Scientist: The target is the RanBP2-type domain-containing protein from the Fusarium solani species complex: MVKQKEIRDDHKKWRCMQMFRTEVRCYRYNDMDIKQCANCKAKRDAGDEAINANLDKIGKLDRVEKDGTEWWEYD

The starting antibody Fv, numbered sequentially along each chain, is: VH: DVQLKQSGSSLVQPSQSLSVTCTVSGFSLTDYGVHWVRQSPGKGLEWLGVIYYDGKTDYNAAFISRLSITKDNSKSQVFFKMNSLQARDTAIYYCARGLGFESKRSPLLYWGQGTSVTVSS VL: DIQVTQTPSSLSASLGGKVTITCKTSQDVLNFFAWYQHKPGKGPRLLIHYADDLVPGIPSRFSGSGSGRDYSFSISNLEPEDIATYYCLQFFSGPTFGGGTKLEIK

Modelled complex:
């Protein structure tokens, strides 16, 4: 499994997978240039999904380091 | 390309059963749920149910007693069966792809072409 | 069970004009809300999801807004291809479509 910092060319959006209410997962799609979800306001974090232009999942955010460096795992 | 192709139109007699097959391509049924929706003259669009990636189902409460959704992952097919049809069940029936894993709250992005079902005596 | 009331049930408008369709829900649906276009012989087409997020490839003359229980959808610069029936959908719990709005262009 390859985890990388480089953003794939087809990685256009991310889907927020954070819980923002009791038992309510967000699922909001966000453009890659924002790191705070437009729906629940959570910062992009581990478990969030990498999404292509067709709204298909193409990977996930594996981890975010303390300095903000993101590591993505593409499918 | 994502596609959902449905079996053709049906003429069904009252009290009989409807079966519709949705054959999918461009994605795996082990990754995405497939929803069923109908459009009728009296009620417009109605959500009927879903089969999730793992084979679990949820049904609209109004249809749960007569609706069964199953699938065959290896054949990329989803099977819709509704029993005891009446005239008010005359509608166009659609399958649609939801979001993948954890898609209980899912907009429906890709749709089949529809299956026209007429219930007449 | 979440009820969705869509108004109006039908519209007639001029080319180049603007129309607005509204939906009200019986409870807060936390922006799990979408708008569809439906033309005869085709499956419904998702235009907007999460209340205001335009689906890739959909023209920007389509727009959505709202939150809580009140959601709106607008088409500006109306074109002949916009003749269709439009539906809203809440997908927070037990997905529910609105009753639909038939758009005609005069």
């Amino acid at each position: 499994m390859v985890k990388q910092k480089e953003i794939r060319d087809d990685h256009k959006k991310w889907r927020c997978m954070q819980m923002f209410r009791t038992e309510v997962r967000c699922y909001r799609y966000n453009d890659m240039d924002i790191k705070q979800c437009a729906n629940c306001k959570a910062k992009r974090d581990a478990g969030d999904e990498a999404i292509n232009a067709n709204l298909d999942k193409i990977g996930k955010l594996d981890r975010v380091e303390k300095d903000g460096t993101e590591w993505w795992e593409y499918d | 390309d994502v596609q959902l192709k449905q079996s053709g139109s049906s003429l069904v007699q009252p009290s009989q059963s409807l079966s519709v097959t949705c054959t999918v391509s461009g994605f795996s049924l082990t990754d995405y749920g497939v929803h069923w929706v109908r459009q009728s003259p009296g009620k417009g669009l109605e959500w009927l149910g879903v089969i999730y990636y793992d084979g679990k189902t949820d049904y609209n409460a109004a249809f749960i007693s007569r609706l069964s959704i199953t699938k065959d992952n290896s054949k990329s097919q989803v099977f819709f069966k509704m029993n005891s049809l009446q005239a008010r069940d005359t509608a166009i029936y659609y399958c649609a792809r939801g979001l993948g894993f954890e898609s209980k709250r899912s907009p429906l992005l890709y749709w089949g072409q529809g299956t026209s079902v007429t219930v007449s005596s | 069970d979440i009820q969705v009331t869509q108004t109006p049930s039908s519209l007639s408008a001029s080319l180049g004009g603007k129309v607005t369709i509204t939906c009200k829900t019986s409870q807060d649906v936390l922006n799990f809300f979408a708008w569809y276009q439906h033309k005869p012989g085709k499956g419904p087409r998702l235009l907007i999801h999460y209340a205001d997020d335009l689906v890739p490839g959909i023209p920007s003359r389509f727009s959505g807004s709202g939150s809580g229980r009140d959601y709106s959808f607008s088409i500006s610069n109306l074109e002949p291809e916009d003749i269709a029936t439009y539906y809203c959908l809440q997908f927070f719990s037990g997905p529910t479509f609105g009753g639909g709005t038939k758009l005609e262009i005069k």

Colleague: The structures and binding effects are all predictions, not measurements, and may be mistaken.

Scientist: What does light-chain F92Y do in the first round?

Colleague: Predicted affinity stays about level, so the starting design remains the reference, the best so far on which each mutation is tried. Phenylalanine and tyrosine both only graze target Val24, and the added hydroxyl finds no evident partner.

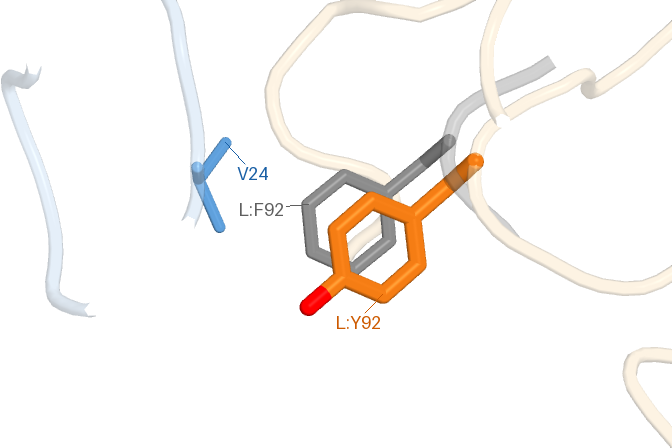
Light-chain F92Y beside target Val24, with the old side chain gray, the new one orange and the target's residues blue. The close-ups each come from a single predicted structure, whose polar contacts are dashed; the description keeps to bonds found in a majority of the models.

Scientist: What about heavy-chain L109K, in CDR-H3?

Colleague: There is no real change in predicted affinity, and the reference stands. The leucine rests against target Leu55, whereas lysine hydrogen-bonds to the backbone of target Asn54. Trading a hydrophobic contact for a polar one appears to come out even here.

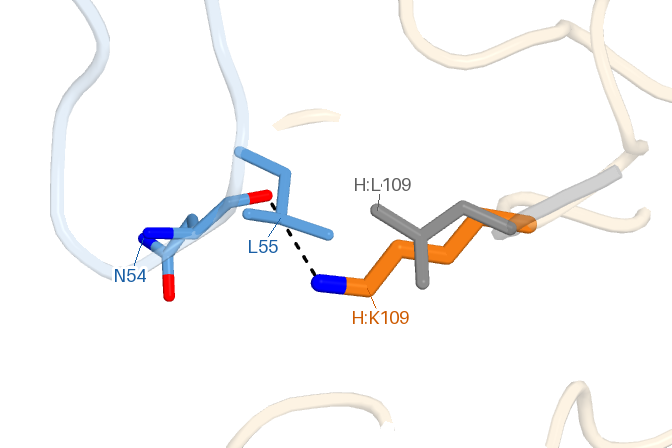
Heavy-chain L109K with target Asn54 and Leu55.

Scientist: And light-chain P56R, in CDR-L2?

Colleague: Predicted affinity falls, so we keep proline. Its ring lies against target Leu55, while the arginine variant has no reliably modelled binding position. A long, charged side chain may be a poor substitute beside that leucine.

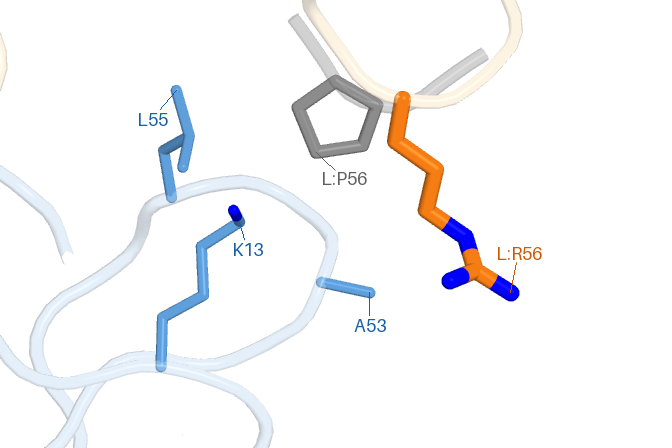
Light-chain P56R with target Lys13, Ala53 and Leu55.

Scientist: How does heavy-chain R97S + S103Q fare in CDR-H3?

Colleague: The pair lowers predicted affinity and is dropped. In the reference, heavy-chain Arg97 forms a salt bridge with target Asp56, and heavy-chain Ser103 brushes target Tyr27. The variant cannot be placed with confidence. Losing the charge could matter, as could the longer glutamine, but the effects are not separated.

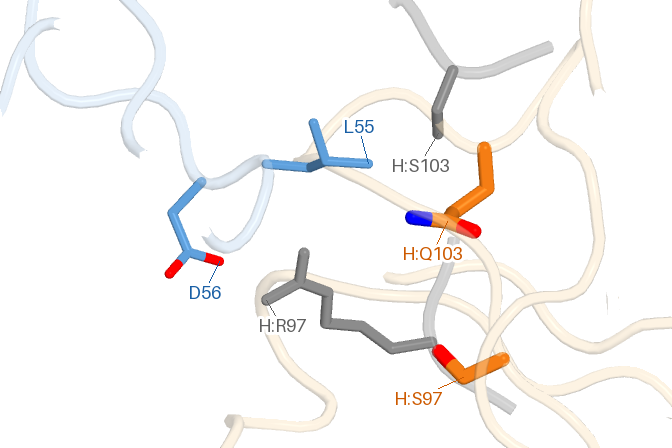
Heavy-chain R97S + S103Q with target Leu55 and Asp56.

Scientist: What happens with light-chain F32D + D53Y?

Colleague: Predicted affinity falls, and neither is kept. Light-chain Phe32, in CDR-L1, sits against target Val24 and Tyr27, while light-chain Asp53, in CDR-L2, skims target Lys13, Arg28 and Tyr29. The new contacts are uncertain. Aspartate would plausibly suit the nonpolar patch less than a ring does, though either mutation could be responsible.

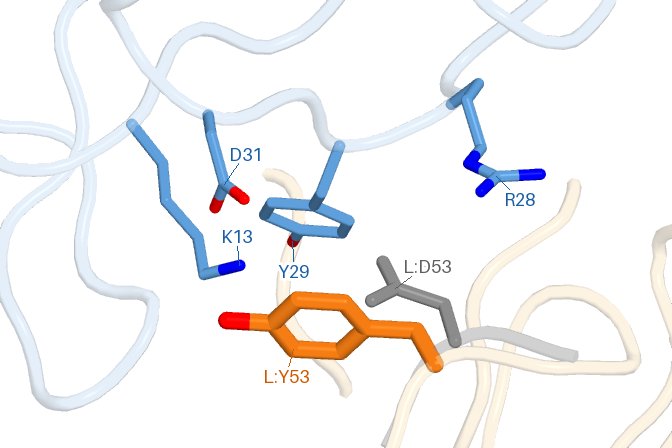
Light-chain D53Y, overlaid on the earlier design's pose, with target Lys13, Arg28, Tyr29 and Asp31.

Scientist: Back in CDR-H3, what does heavy-chain L99F give?

Colleague: About the same predicted affinity, so leucine stays. It contacts target Tyr29, and the larger phenylalanine reaches target Leu55 as well. However, heavy-chain Leu109 loses its own contact with that leucine, so the gain and loss may cancel.

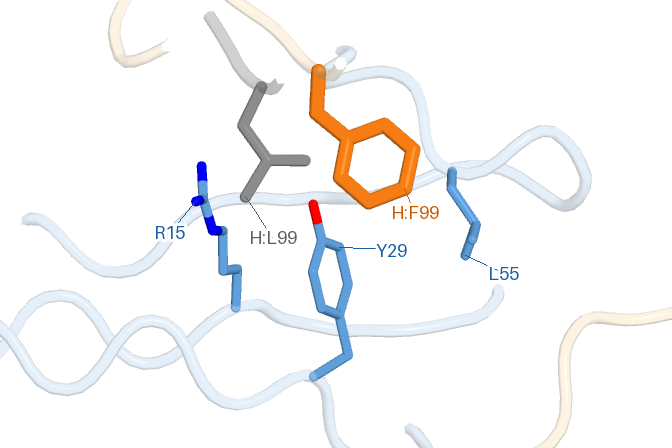
Heavy-chain L99F with target Arg15, Tyr29 and Leu55.

Scientist: And heavy-chain R97H + light-chain H49F?

Colleague: Together they bring predicted affinity down, leaving the reference unchanged. Light-chain His49 is a framework residue that leans on target Tyr29. No dependable arrangement emerges for the variant. Histidine at heavy-chain 97 is shorter than arginine and mostly uncharged, so it probably cannot keep the bridge to target Asp56, but the framework mutation may also contribute.

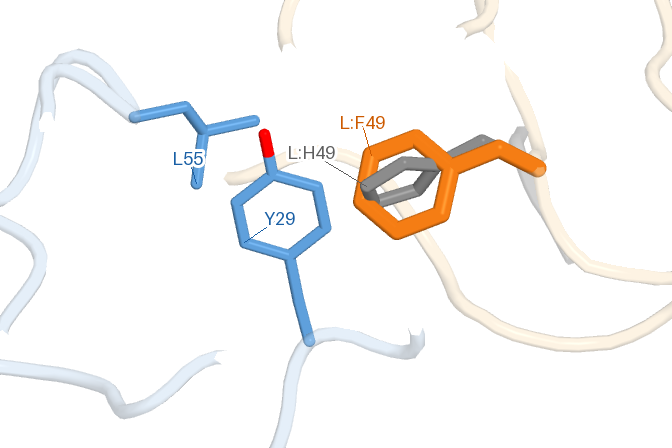
Light-chain H49F with target Tyr29 and Leu55.

Scientist: What comes of heavy-chain E102Y, in CDR-H3?

Colleague: A fall in predicted affinity, so it is set aside. The glutamate has only glancing contact with target Met17 and Tyr27, and the tyrosine variant's placement is unsure. Those contacts explain little, although a bulky ring might be hard for the loop to accommodate.

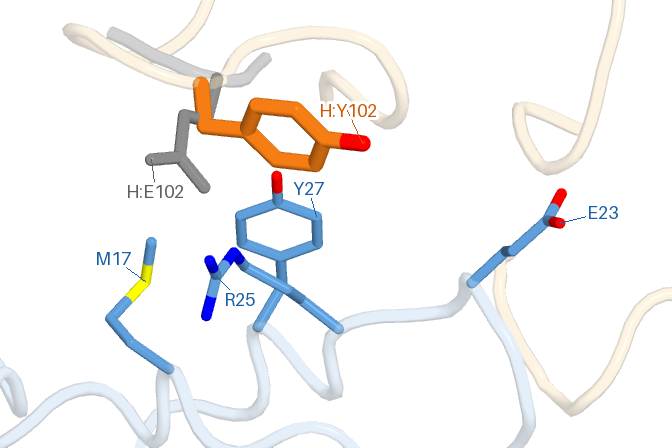
Heavy-chain E102Y with target Met17, Glu23, Arg25 and Tyr27.

Scientist: How about heavy-chain R97S + light-chain H49V?

Colleague: Predicted affinity falls, and the reference holds. This removes both the charge that pairs with target Asp56 and the ring that meets target Tyr29, and the resulting complex is too uncertain to read. Each loss involving heavy-chain Arg97 comes with a second mutation, so none shows that arginine is required.

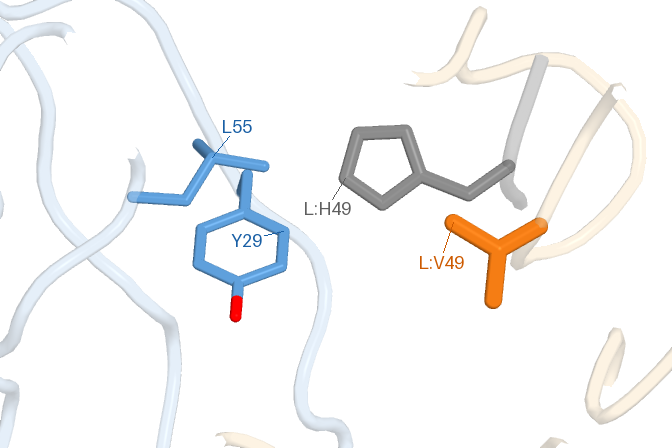
Light-chain H49V with target Tyr29 and Leu55.

Scientist: What does light-chain F91Y do in CDR-L3?

Colleague: Predicted affinity rises, and this variant becomes the reference. Neither ring makes lasting contact with the target. Elsewhere, heavy-chain Leu109 leaves target Leu55, and heavy-chain Tyr110 loses its hydrogen bond to the backbone of target Asn54. The contacts do not account for the gain; the hydroxyl may act within the antibody.

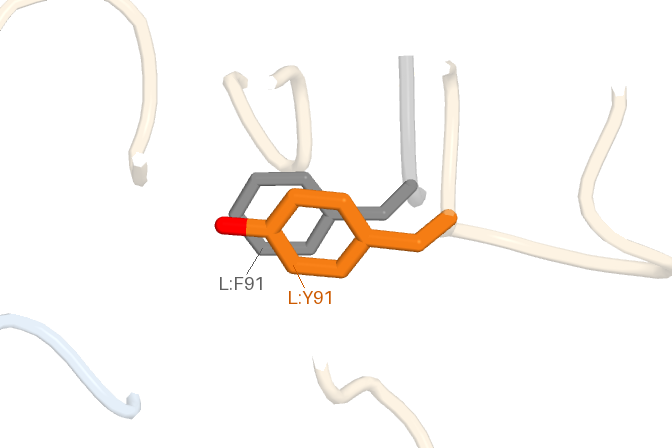
Light-chain F91Y, with no target residue near enough to draw.

Scientist: And heavy-chain K56D + light-chain F92L?

Colleague: Against the new reference, predicted affinity falls, so both are discarded. Heavy-chain position 56, in CDR-H2, has no stable target contact with either charge. At light-chain 92, leucine gives up the ring's faint touch on target Val24. That loss or a longer-range effect of the charge reversal could be involved.

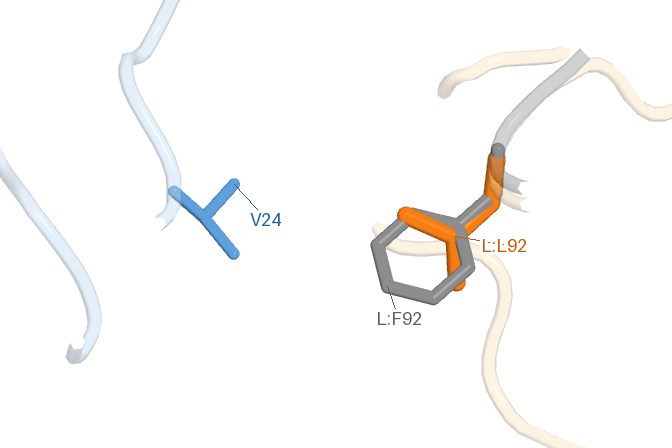
Light-chain F92L with target Val24.

Scientist: What about light-chain V55I, in CDR-L2?

Colleague: Predicted affinity hardly moves, and valine is retained. It has no persistent target contact, while the slightly larger isoleucine just reaches target Leu55. Heavy-chain Arg105 also settles against target Val24, so added contacts need not mean a better design.

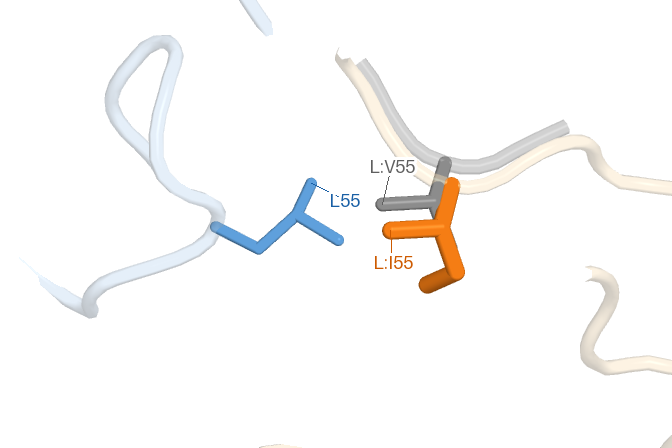
Light-chain V55I with target Leu55.

Scientist: How does the round with light-chain F32Y + D52E go?

Colleague: Predicted affinity falls sharply, and the pair is rejected. In the reference, light-chain Phe32 covers target Val24 and Tyr27, and light-chain Asp52, in CDR-L2, forms a salt bridge with target Arg28. The variant yields no trustworthy pose. Both mutations are conservative, which suggests a close fit with little room for the extra hydroxyl, the longer acid, or their combination.

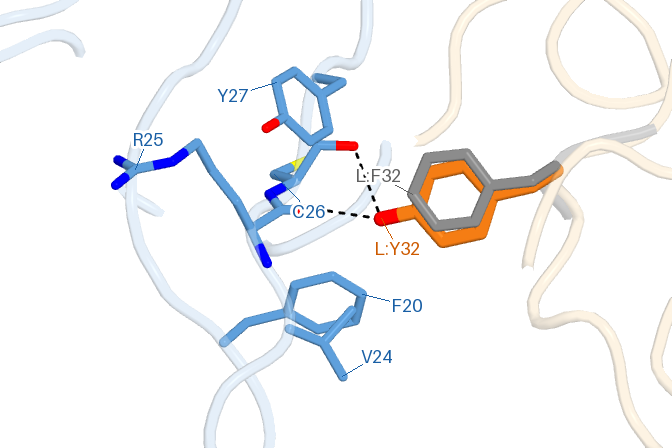
Light-chain F32Y with target Phe20, Val24, Arg25, Cys26 and Tyr27.

Scientist: And heavy-chain E102Q?

Colleague: It gives a large rise in predicted affinity and joins light-chain F91Y in the reference. In this background, neither glutamate nor glutamine holds a target contact. However, heavy-chain Ser103 gains a hydrogen bond to target Arg15, while the bridge from heavy-chain Arg97 to target Asp56 disappears. Tyrosine also removes the charge yet fares worse in the earlier background, so neutrality alone seems insufficient. A flexible amide of glutamate's size may let the loop settle differently.

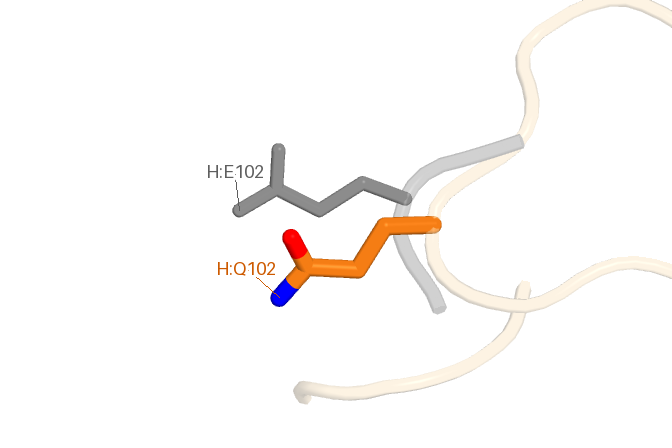
Heavy-chain E102Q, with no target residue close enough to show.

Scientist: Next door, what does heavy-chain F101P do?

Colleague: Predicted affinity falls, so phenylalanine stays. Both residues make a backbone hydrogen bond to target Arg15 and lie against target Lys57. With proline, light-chain Leu30 gains contact with target Val24, but heavy-chain Ser103 loses its bond to target Arg15 and light-chain Phe32 parts from target Tyr27. Proline's restricted backbone may shift how the loops sit.

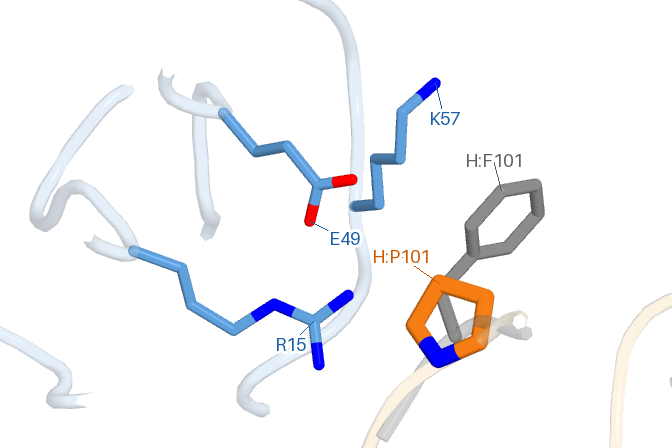
Heavy-chain F101P with target Arg15, Glu49 and Lys57.

Scientist: What happens with light-chain L30R, in CDR-L1?

Colleague: There is a steep fall in predicted affinity, and we keep leucine. It nestles against target Phe20 and Arg21, whereas the variant cannot be positioned reliably. Arginine probably spoils the hydrophobic fit while bringing a positive charge near another.

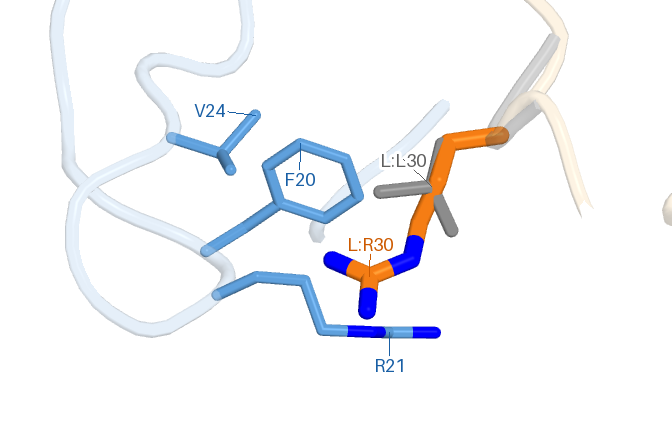
Light-chain L30R, overlaid on the earlier design's pose, with target Phe20, Arg21 and Val24.

Scientist: And heavy-chain G98A + L108P, in CDR-H3?

Colleague: Predicted affinity rises, and both enter the reference. Neither position steadily touches the target before or after. Elsewhere, heavy-chain Lys104 gains a backbone hydrogen bond to target Tyr27, and light-chain Leu30 adds contact with target Val24. Both mutations restrict backbone freedom and might steady the loop, but neither can be credited alone.

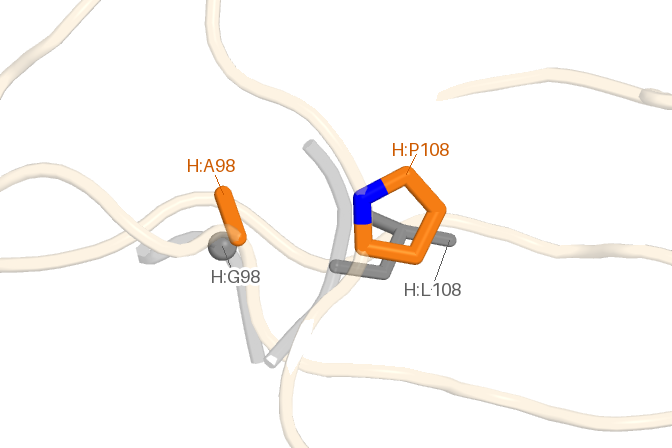
Heavy-chain G98A + L108P, with no target residue near enough to appear.

Scientist: Which design comes out best overall?

Colleague: The one carrying heavy-chain G98A + E102Q + L108P and light-chain F91Y. Its predicted affinity is far above the starting design's, and its interface is modelled with confidence. Its sequence is: VH: DVQLKQSGSSLVQPSQSLSVTCTVSGFSLTDYGVHWVRQSPGKGLEWLGVIYYDGKTDYNAAFISRLSITKDNSKSQVFFKMNSLQARDTAIYYCARALGFQSKRSPPLYWGQGTSVTVSS VL: DIQVTQTPSSLSASLGGKVTITCKTSQDVLNFFAWYQHKPGKGPRLLIHYADDLVPGIPSRFSGSGSGRDYSFSISNLEPEDIATYYCLQYFSGPTFGGGTKLEIK

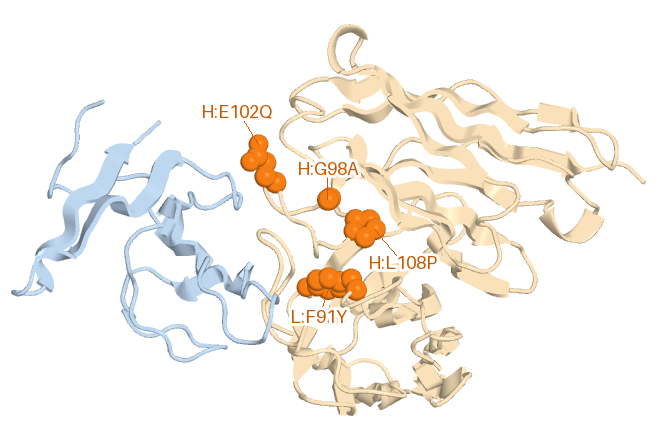
The whole final complex, with the target pale blue, the binder pale orange and the side chains that differ from the start as orange spheres.

Scientist: So what does this target want from a binder?

Colleague: The predictions favor nonpolar and aromatic side chains over target Val24, Tyr27, Tyr29 and Leu55. Light-chain Leu30, Phe32 and Phe92 gather around the valine, light-chain His49 meets target Tyr29, and light-chain Pro56 meets target Leu55, with heavy-chain Leu99 spanning those last two target residues. Light-chain Tyr50 lies along target Cys26 to Arg28 and Asn39.

Polar partners complete the modelled fit. Light-chain Asp52 pairs with target Arg28, and light-chain Asn31 and Tyr50 hydrogen-bond to target Asn39, the tyrosine also reaching the backbone of target Cys26. Heavy-chain Ser103 and the backbone of heavy-chain Phe101 bond to target Arg15, while heavy-chain Ser103 through Arg105 engage target Tyr27.

The predicted gains come from positions without steady target contact: tyrosine at light-chain 91, a neutral amide at heavy-chain 102, and alanine with proline at heavy-chain 98 and 108. The predictions disfavor arginine at light-chain 30 or 56, proline at heavy-chain 101 and tyrosine at heavy-chain 102. Replacing light-chain Phe32, His49 or Asp52 also looks risky, although that evidence comes only from paired mutations. The same holds for heavy-chain Arg97, whose salt bridge is absent from the best design. Overall, the predictions favor preserving the contacting side chains and adjusting the loop residues that support them.